# Fitting a minibinder to a bacterial four-helix bundle protein

The site on this target, a bacterial four-helix bundle protein, poses a problem of mixed chemistry. Its helices display acidic side chains, which are costly to pull away from water, alongside aromatic and aliphatic ones, which favor burial. A binder has to accommodate both on one surface. Here the binder is a helical protein of 68 residues. Every structure and binding effect described is a computer prediction, and none has been measured.

Target sequence: MTELTEIDERCDAIEECYEFMLGYAGKGFPSDEGSQVRSHLQRALQAISGLAKAAGNLIEKHRLEPAGKYQAFLAVLDRDARDSLAAIELVLAQPTISSQLIDNLNASIHLRALLTDLFLLHGVLTERLSADPIAASS

Starting binder sequence: SSEKKRAAKELRKFVLRTIVIAMGLPNATAERIVLGLIAALSPGDEPVHKELVEWLNDVLALVRRRAQ

Co-folded model of the target and the binder:
């Protein structure tokens, strides 16, 4: 069991939400009655909250170098995470969540930017935390 | 089996991540990517292949609507 388990679980929740939202945006629903859109958004909100801190704790615990470059990227991740939270919270505040509203959320680019940040970071962390430096040269 | 379930999860993640990137590209390019994924997955005989193709058809409809 590694500390990557928490990051993986958060990434999975965010990815599942985005996958659901792409399908939902395509359906043309005028409201969210009977759908799982709010539960997906709430799970994504929870997964995004504190994400940069969780990643930062892992980087610090393992003393990953060069530390300055990790910190600079954590700032990028944190900005995209905050922007994504703000967008999701605005959508969750609406009395109804239509397919068009979700299409507009997806088009606002914040969640996609966060996801691509996570793809990069997860790849870097997977390599660094599971690699034997000598064996990893292969 | 457990190996097939893990492989299916990895395939879903790969397809989703490809679509995440594609949705940031011009609509004609995104459509080509979605169609390519559908074509690559359609011959597959595992449940995950059918599930992904159905989902990708929804994505394709979205991309085509945005192009109008």
């Amino acid at each position: 069991m590694t500390e990557l388990t928490e990051i993986d679980e958060r990434c999975d929740a965010i990815e599942e939400c985005y996958e659901f939202m792409l399908g939902y945006a395509g359906k043309g629903f005028p409201s969210d009655e009977g759908s799982q859109v709010r539960s997906h958004l709430q799970r994504a909100l929870q997964a995004i909250s504190g994400l940069a801190k969780a990643a930062g704790n892992l980087i610090e615990k393992h003393r990953l170098e060069p530390a300055g470059k990790y910190q600079a990227f954590l700032a990028v991740l944190d900005r995209d995470a905050r922007d994504s939270l703000a967008a999701i919270e605005l959508v969750l505040a609406q009395p109804t969540i239509s397919s068009q509203l979700i299409d507009n959320l997806n088009a606002s680019i914040h969640l996609r930017a966060l996801l691509t940040d996570l793809f990069l970071l997860h790849g870097v962390l997977t390599e660094r935390l599971s690699a034997d430096p000598i064996a990893a040269s292969s | 089996s457990s190996e097939k379930k893990r492989a299916a999860k990895e395939l879903r993640k790969f397809v989703l991540r490809t679509i995440v990137i594609a949705m940031g590209l011009p609509n004609a390019t995104a459509e080509r990517i979605v169609l390519g994924l559908i074509a690559a997955l359609s011959p597959g005989d595992e449940p995950v292949h059918k599930e992904l193709v159905e989902w990708l058809n929804d994505v394709l409809a979205l991309v085509r609507r945005r192009a109008q």

The binder meets the target through helices 1 and 3. Each mutant is built from the best design so far, initially the starting sequence, and is compared with it. All substitutions are in the binder.

1. R66W replaces a helix 3 arginine that forms a salt bridge with target D103. Predicted binding is flat against the starting design, which stays in place. The tryptophan hydrogen bonds to D103 and rests against both it and target A107. These contacts may make up for the lost charge pair, or the position may simply contribute little.

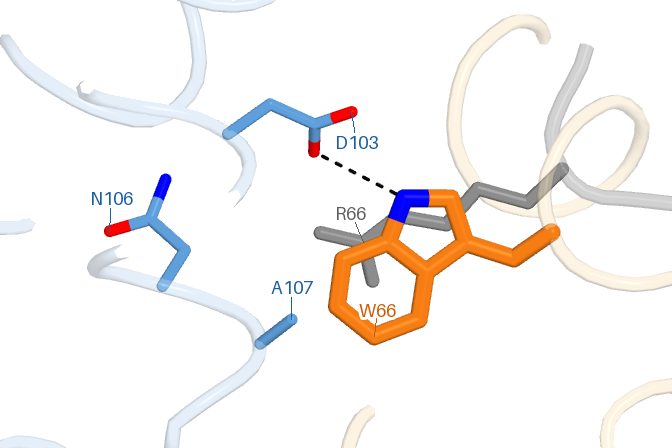
R66W beside target D103, N106 and A107, with the old side chain in gray, the new one in orange and target residues in blue. Here and below, any dashes link polar atoms that lie close in one sampled model; the text goes by what most predictions agree on, which may be fewer bonds.

2. R17H and V34I come together. R17, in helix 1, pairs with target E15 and lies against target F119, while V34, in helix 2, has no lasting contact with the target. Predicted affinity is improved, and both substitutions are carried forward. H17 keeps the F119 contact and hydrogen bonds to E15, and I34 still makes no steady contact. A compact polar ring may suit a spot between a carboxylate and a phenyl ring, although an effect of I34 within the binder cannot be excluded.

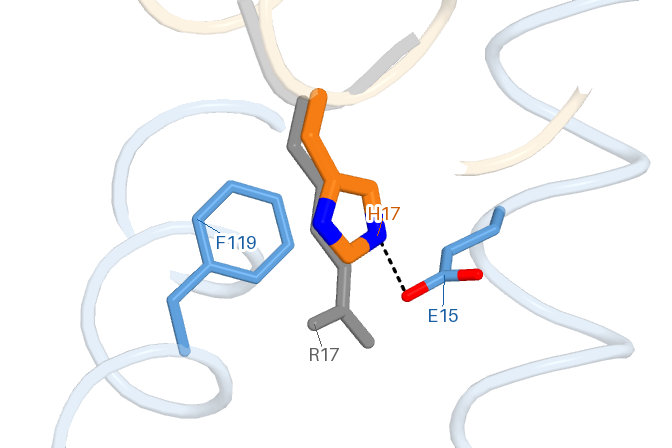
R17H with target E15 and F119.

3. V20A shortens a helix 1 valine that nestles among target Y18, R112, L115 and F119. The mutant's computed affinity decreases relative to the best design so far, so valine stays. Alanine reaches only F119, and a new contact between binder L16 and target Y18 does not compensate. Removing two methyl groups probably leaves this largely hydrophobic patch underfilled.

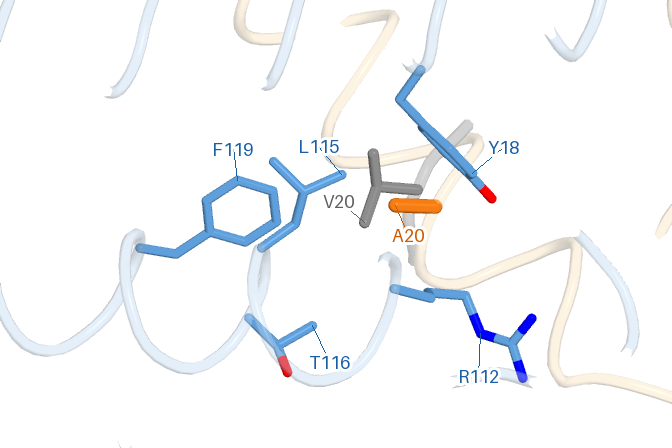
V20A among target Y18, R112, L115, T116 and F119.

4. L16I and R65L alter a helix 1 leucine lying along target E15 and E19, and a helix 3 arginine that hydrogen bonds to the backbone of target A25. Modelled binding is about level, and neither is kept. I16 touches only E19, L65 loses hold of the target, and binder M23 gains a contact with target L22. The lost contacts may be minor, or the new one may offset them.

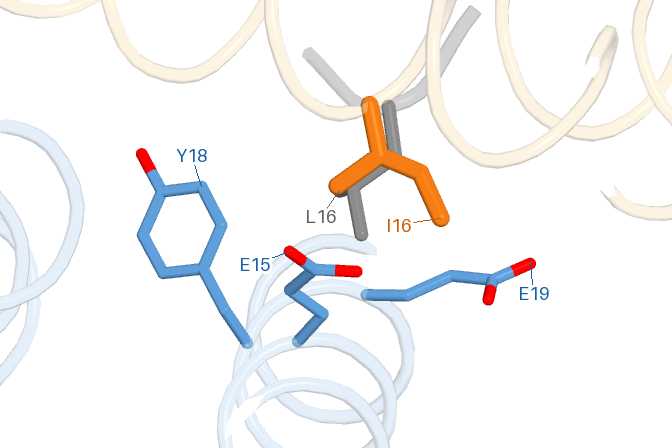
L16I near target E15, Y18 and E19.

5. V20I enlarges the valine that meets target Y18, R112, L115 and F119, and A61G changes a helix 3 residue with no steady target partner. Expected affinity is essentially unaltered, so the pair is set aside. I20 sits against Y18, L115 and F119 and has a backbone hydrogen bond with R112, while binder K9 loses its salt bridge to target D12. The patch seems to accept a larger branched side chain, with no evident benefit in this pairing.

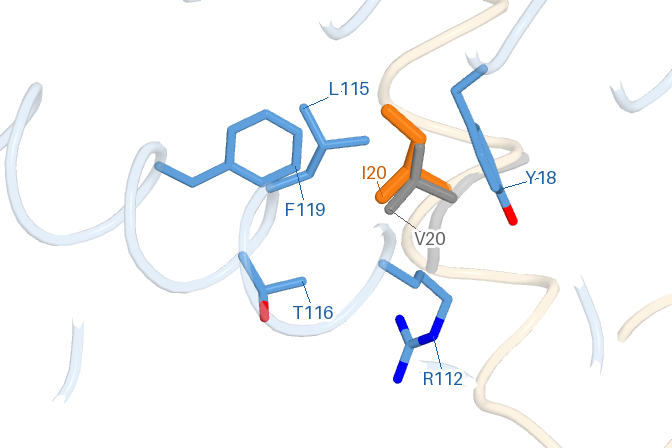
V20I among target Y18, R112, L115, T116 and F119.

6. K13R is combined with V20A. K13, in helix 1, bridges target D12 and E15, and V20 occupies the hydrophobic patch. For this mutant, predicted affinity falls below that of the best design so far, and it is dropped. R13 keeps both salt bridges, but A20 only grazes target Y18, R112 and F119. Binder L16, M23 and L62 gain contacts with target Y18, L22 and G26, respectively. Since V20A is unfavorable alone, it could account for the decline without any cost from arginine.

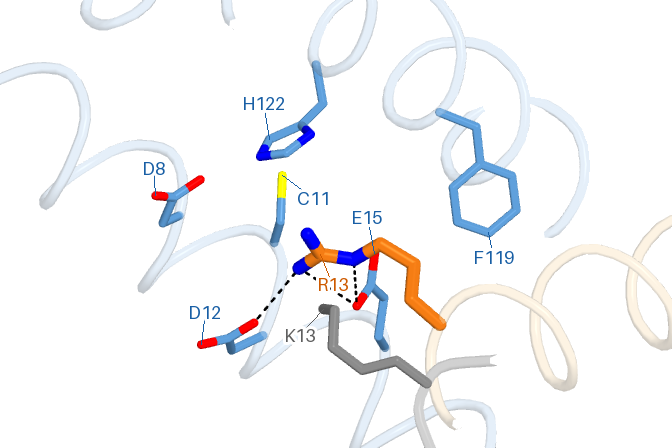
K13R with nearby target residues, including D12, E15, F119 and H122.

7. R65L and R66S remove the helix 3 arginines that engage the backbone of target A25 and the carboxylate of target D103. Computed binding is roughly flat, and the design stays as it is. Neither replacement holds a steady contact. Together with mutants 1 and 4, this suggests that these polar links add little, perhaps because water competes well for groups near the end of a helix.

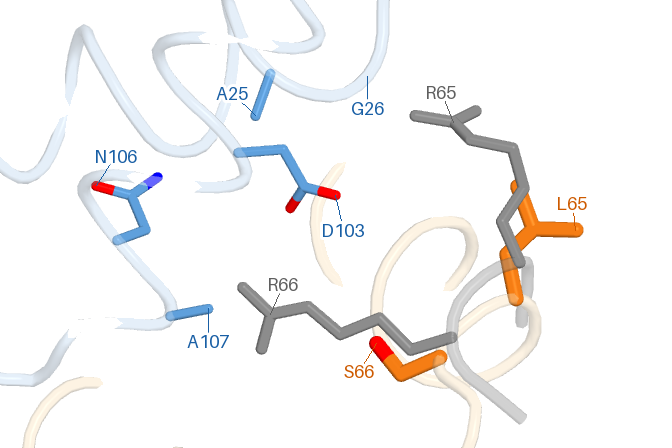
R65L and R66S opposite target A25, G26, D103, N106 and A107.

8. K13R and H17R put arginine in place of the lysine that pairs with target D12 and E15 and the histidine that contacts target E15 and F119. Predicted affinity is compromised, and both are discarded. R13 now hydrogen bonds to target H122 instead of pairing with the acids, and R17 retains only F119. Neither position engages E15 any longer. Two long cations one helical turn apart may crowd or repel each other, since R13 keeps its salt bridges alongside H17 in mutant 6.

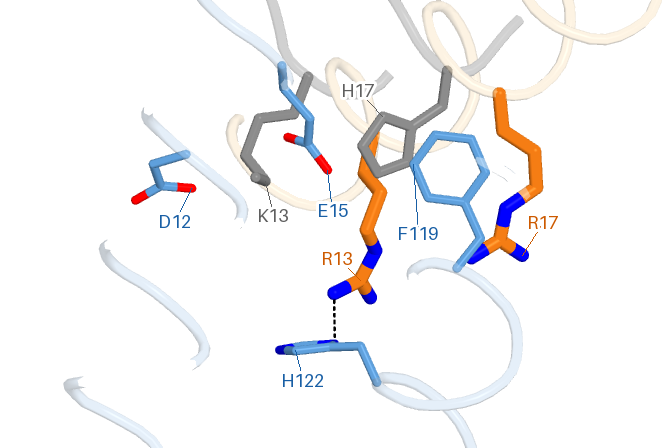
K13R and H17R with target D12, E15, F119 and H122.

9. I21S swaps a helix 1 isoleucine that just brushes target T116 for a small polar residue. The mutant's modelled affinity roughly matches that of the best design so far, which is retained. Serine makes no persistent contact. Isoleucine apparently contributes little to the interface here, so there is little to lose.

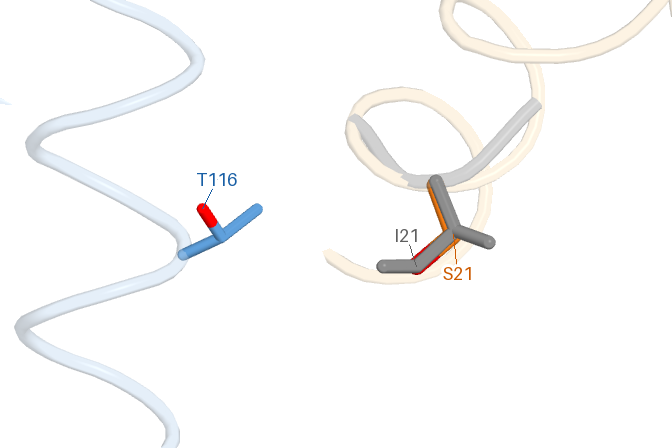
I21S next to target T116.

10. K9H and R65L replace a helix 1 lysine paired with target D12 and the arginine that reaches the backbone of target A25. Predicted binding holds about level, and neither is adopted. H9 only skims D12, and L65 has no steady partner. The K9 salt bridge looks dispensable, as it does in mutant 5, possibly because binder K13 also serves that acid.

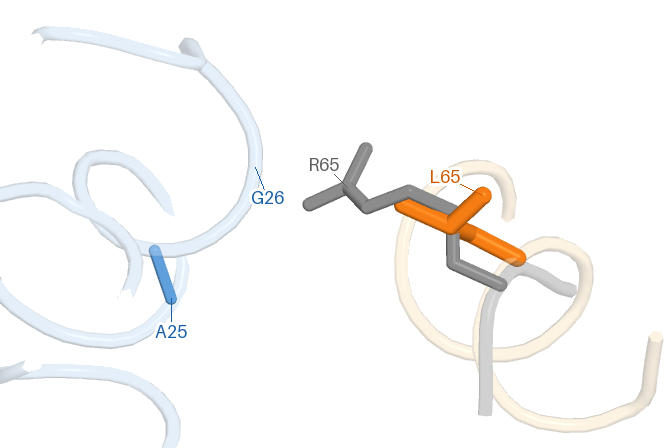
R65L near target A25 and G26.

11. L16E and R65M change the leucine resting on target E15 and E19 and the arginine bonded to target A25. Predicted affinity is severely compromised, and the mutant is rejected. The complex cannot be modelled reliably, so no new contacts can be described. The likeliest explanation is repulsion from placing a carboxylate against two others, along with lost nonpolar packing. Earlier mutants tolerate losing R65, though methionine there is not tested alone.

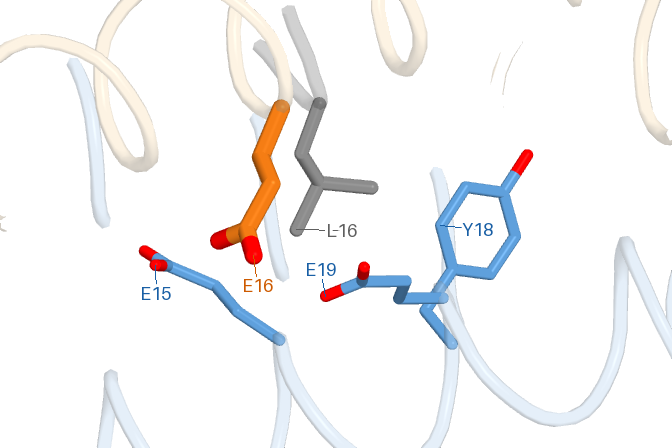
L16E with target E15, Y18 and E19.

12. H17L and A61H replace the histidine that hydrogen bonds to target E15 and leans on target F119, and an alanine with no regular target contact. This mutant's expected affinity is lower than that of the best design so far, so it is left behind. L17 keeps the F119 contact, H61 finds no steady partner, and binder M23 meets target L22. A leucine side chain cannot hydrogen bond to E15, which plausibly explains the loss, although A61H may share responsibility.

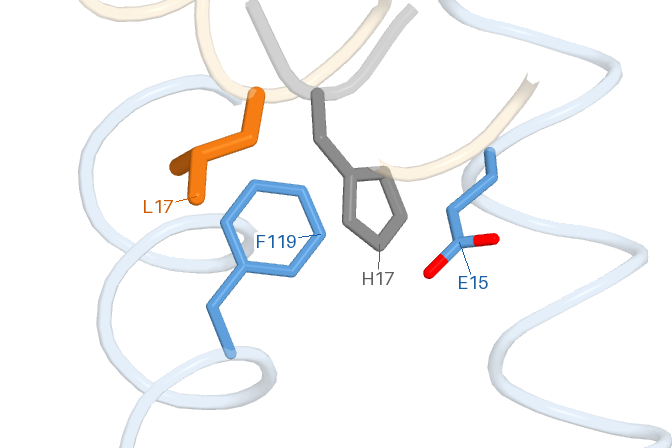
H17L with target E15 and F119.

13. I21Y and D45S change the isoleucine at the edge of target T116 and a loop aspartate that does not steadily touch the target. Predicted binding goes up, and the pair joins the best design so far. Y21 lies against target T116 and F119, while S45 remains without a partner. The aromatic ring probably covers surface that neither isoleucine nor serine can reach. D45S could also help, by altering the loop or removing negative charge from a binder facing an acidic site.

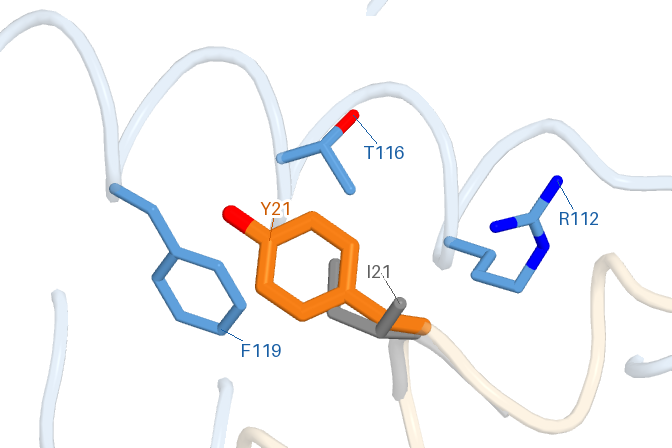
I21Y beside target R112, T116 and F119.

14. I19M replaces a helix 1 isoleucine in glancing contact with target L22. Computed affinity is improved, and the substitution is carried forward. M19 has no steady target contact, and binder V20 no longer packs against target R112, so the contacts do not explain the gain. An effect on the binder's own helix or core is possible.

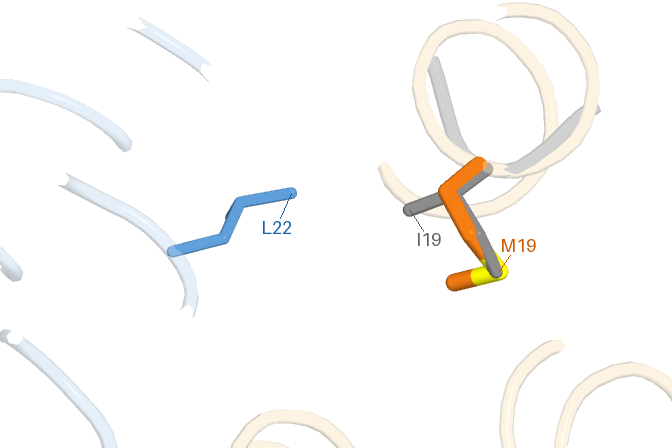
I19M near target L22.

15. K13I and L16I replace the lysine bridging target D12 and E15 and the leucine covering target E15 and E19. The mutant's predicted affinity decreases relative to the best design so far, and neither is kept. I13 makes no lasting contact, and I16 touches only E19. Because L16I is tolerated in mutant 4, the missing salt bridges are the more likely cause.

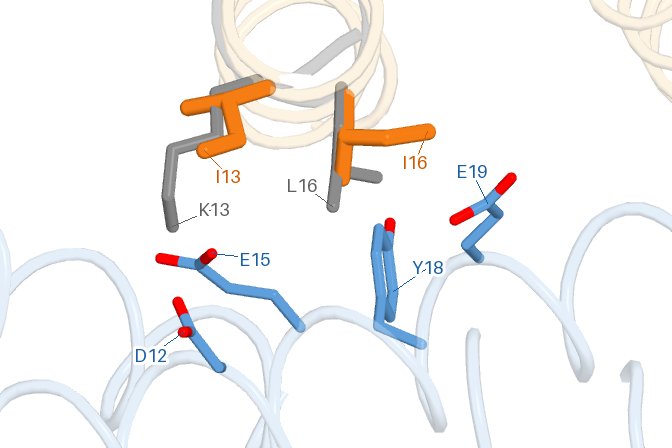
K13I and L16I facing target D12, E15, Y18 and E19.

16. K13R and L16N alter the same lysine and leucine, which together span target D12, E15 and E19. Modelled binding is down, and the pair is not retained. R13 preserves both salt bridges, while N16 touches and hydrogen bonds to E19 but loses E15. This suggests that a new hydrogen bond does not repay the loss of leucine's nonpolar bulk. However, K13R is never tested alone and may carry its own cost.

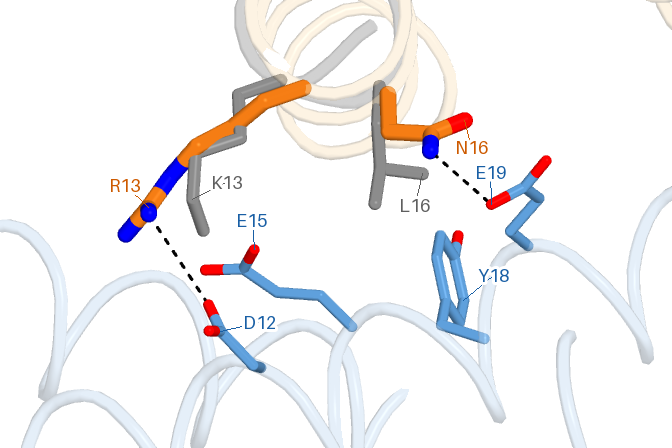
K13R and L16N facing target D12, E15, Y18 and E19.

The best design overall is mutant 14, which carries R17H, I19M, I21Y, V34I and D45S. Its predicted binding is far better than that of the starting design, and its interface is modelled with confidence.

Final binder sequence: SSEKKRAAKELRKFVLHTMVYAMGLPNATAERIILGLIAALSPGSEPVHKELVEWLNDVLALVRRRAQ

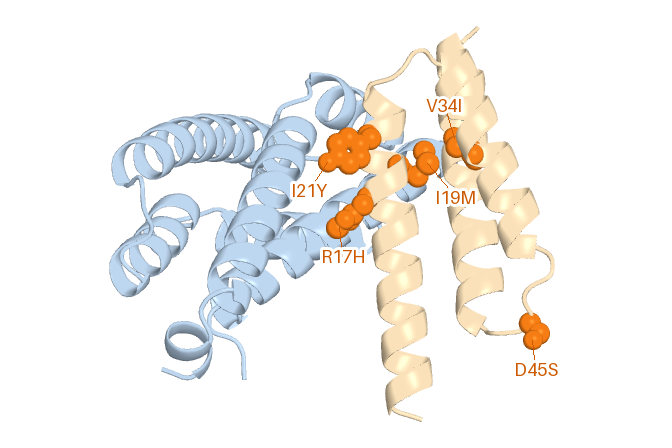
The final complex, with the target in pale blue, the binder in pale orange and side chains that differ from the start as orange spheres.

The predictions favor a binder whose helix 1 matches both chemistries of the site. Toward the acids, they favor lysine at position 13 for target D12 and E15, and a bulky nonpolar residue such as leucine at 16 over target E15 and E19. Histidine at 17 spans target E15 and F119. Toward the hydrophobic patch, they favor valine or isoleucine at 20 against target Y18, L115 and F119, and tyrosine at 21 against target T116 and F119. Methionine is preferred at 19, for reasons that remain unclear. The preferences at 13, 16, 17 and 21 are inferred from paired substitutions.

On helix 3, binder W55, V59 and L62 cover the region around target L22 and A25, and binder D58 pairs with target K27, but their importance is untested. The polar contacts of binder positions 9, 65 and 66 appear replaceable. The predictions argue against shrinking position 20, using a purely hydrophobic residue at 13 or 17, and placing arginines at 13 and 17 together. They also disfavor a short polar residue at 16 and, most strongly, an acid there.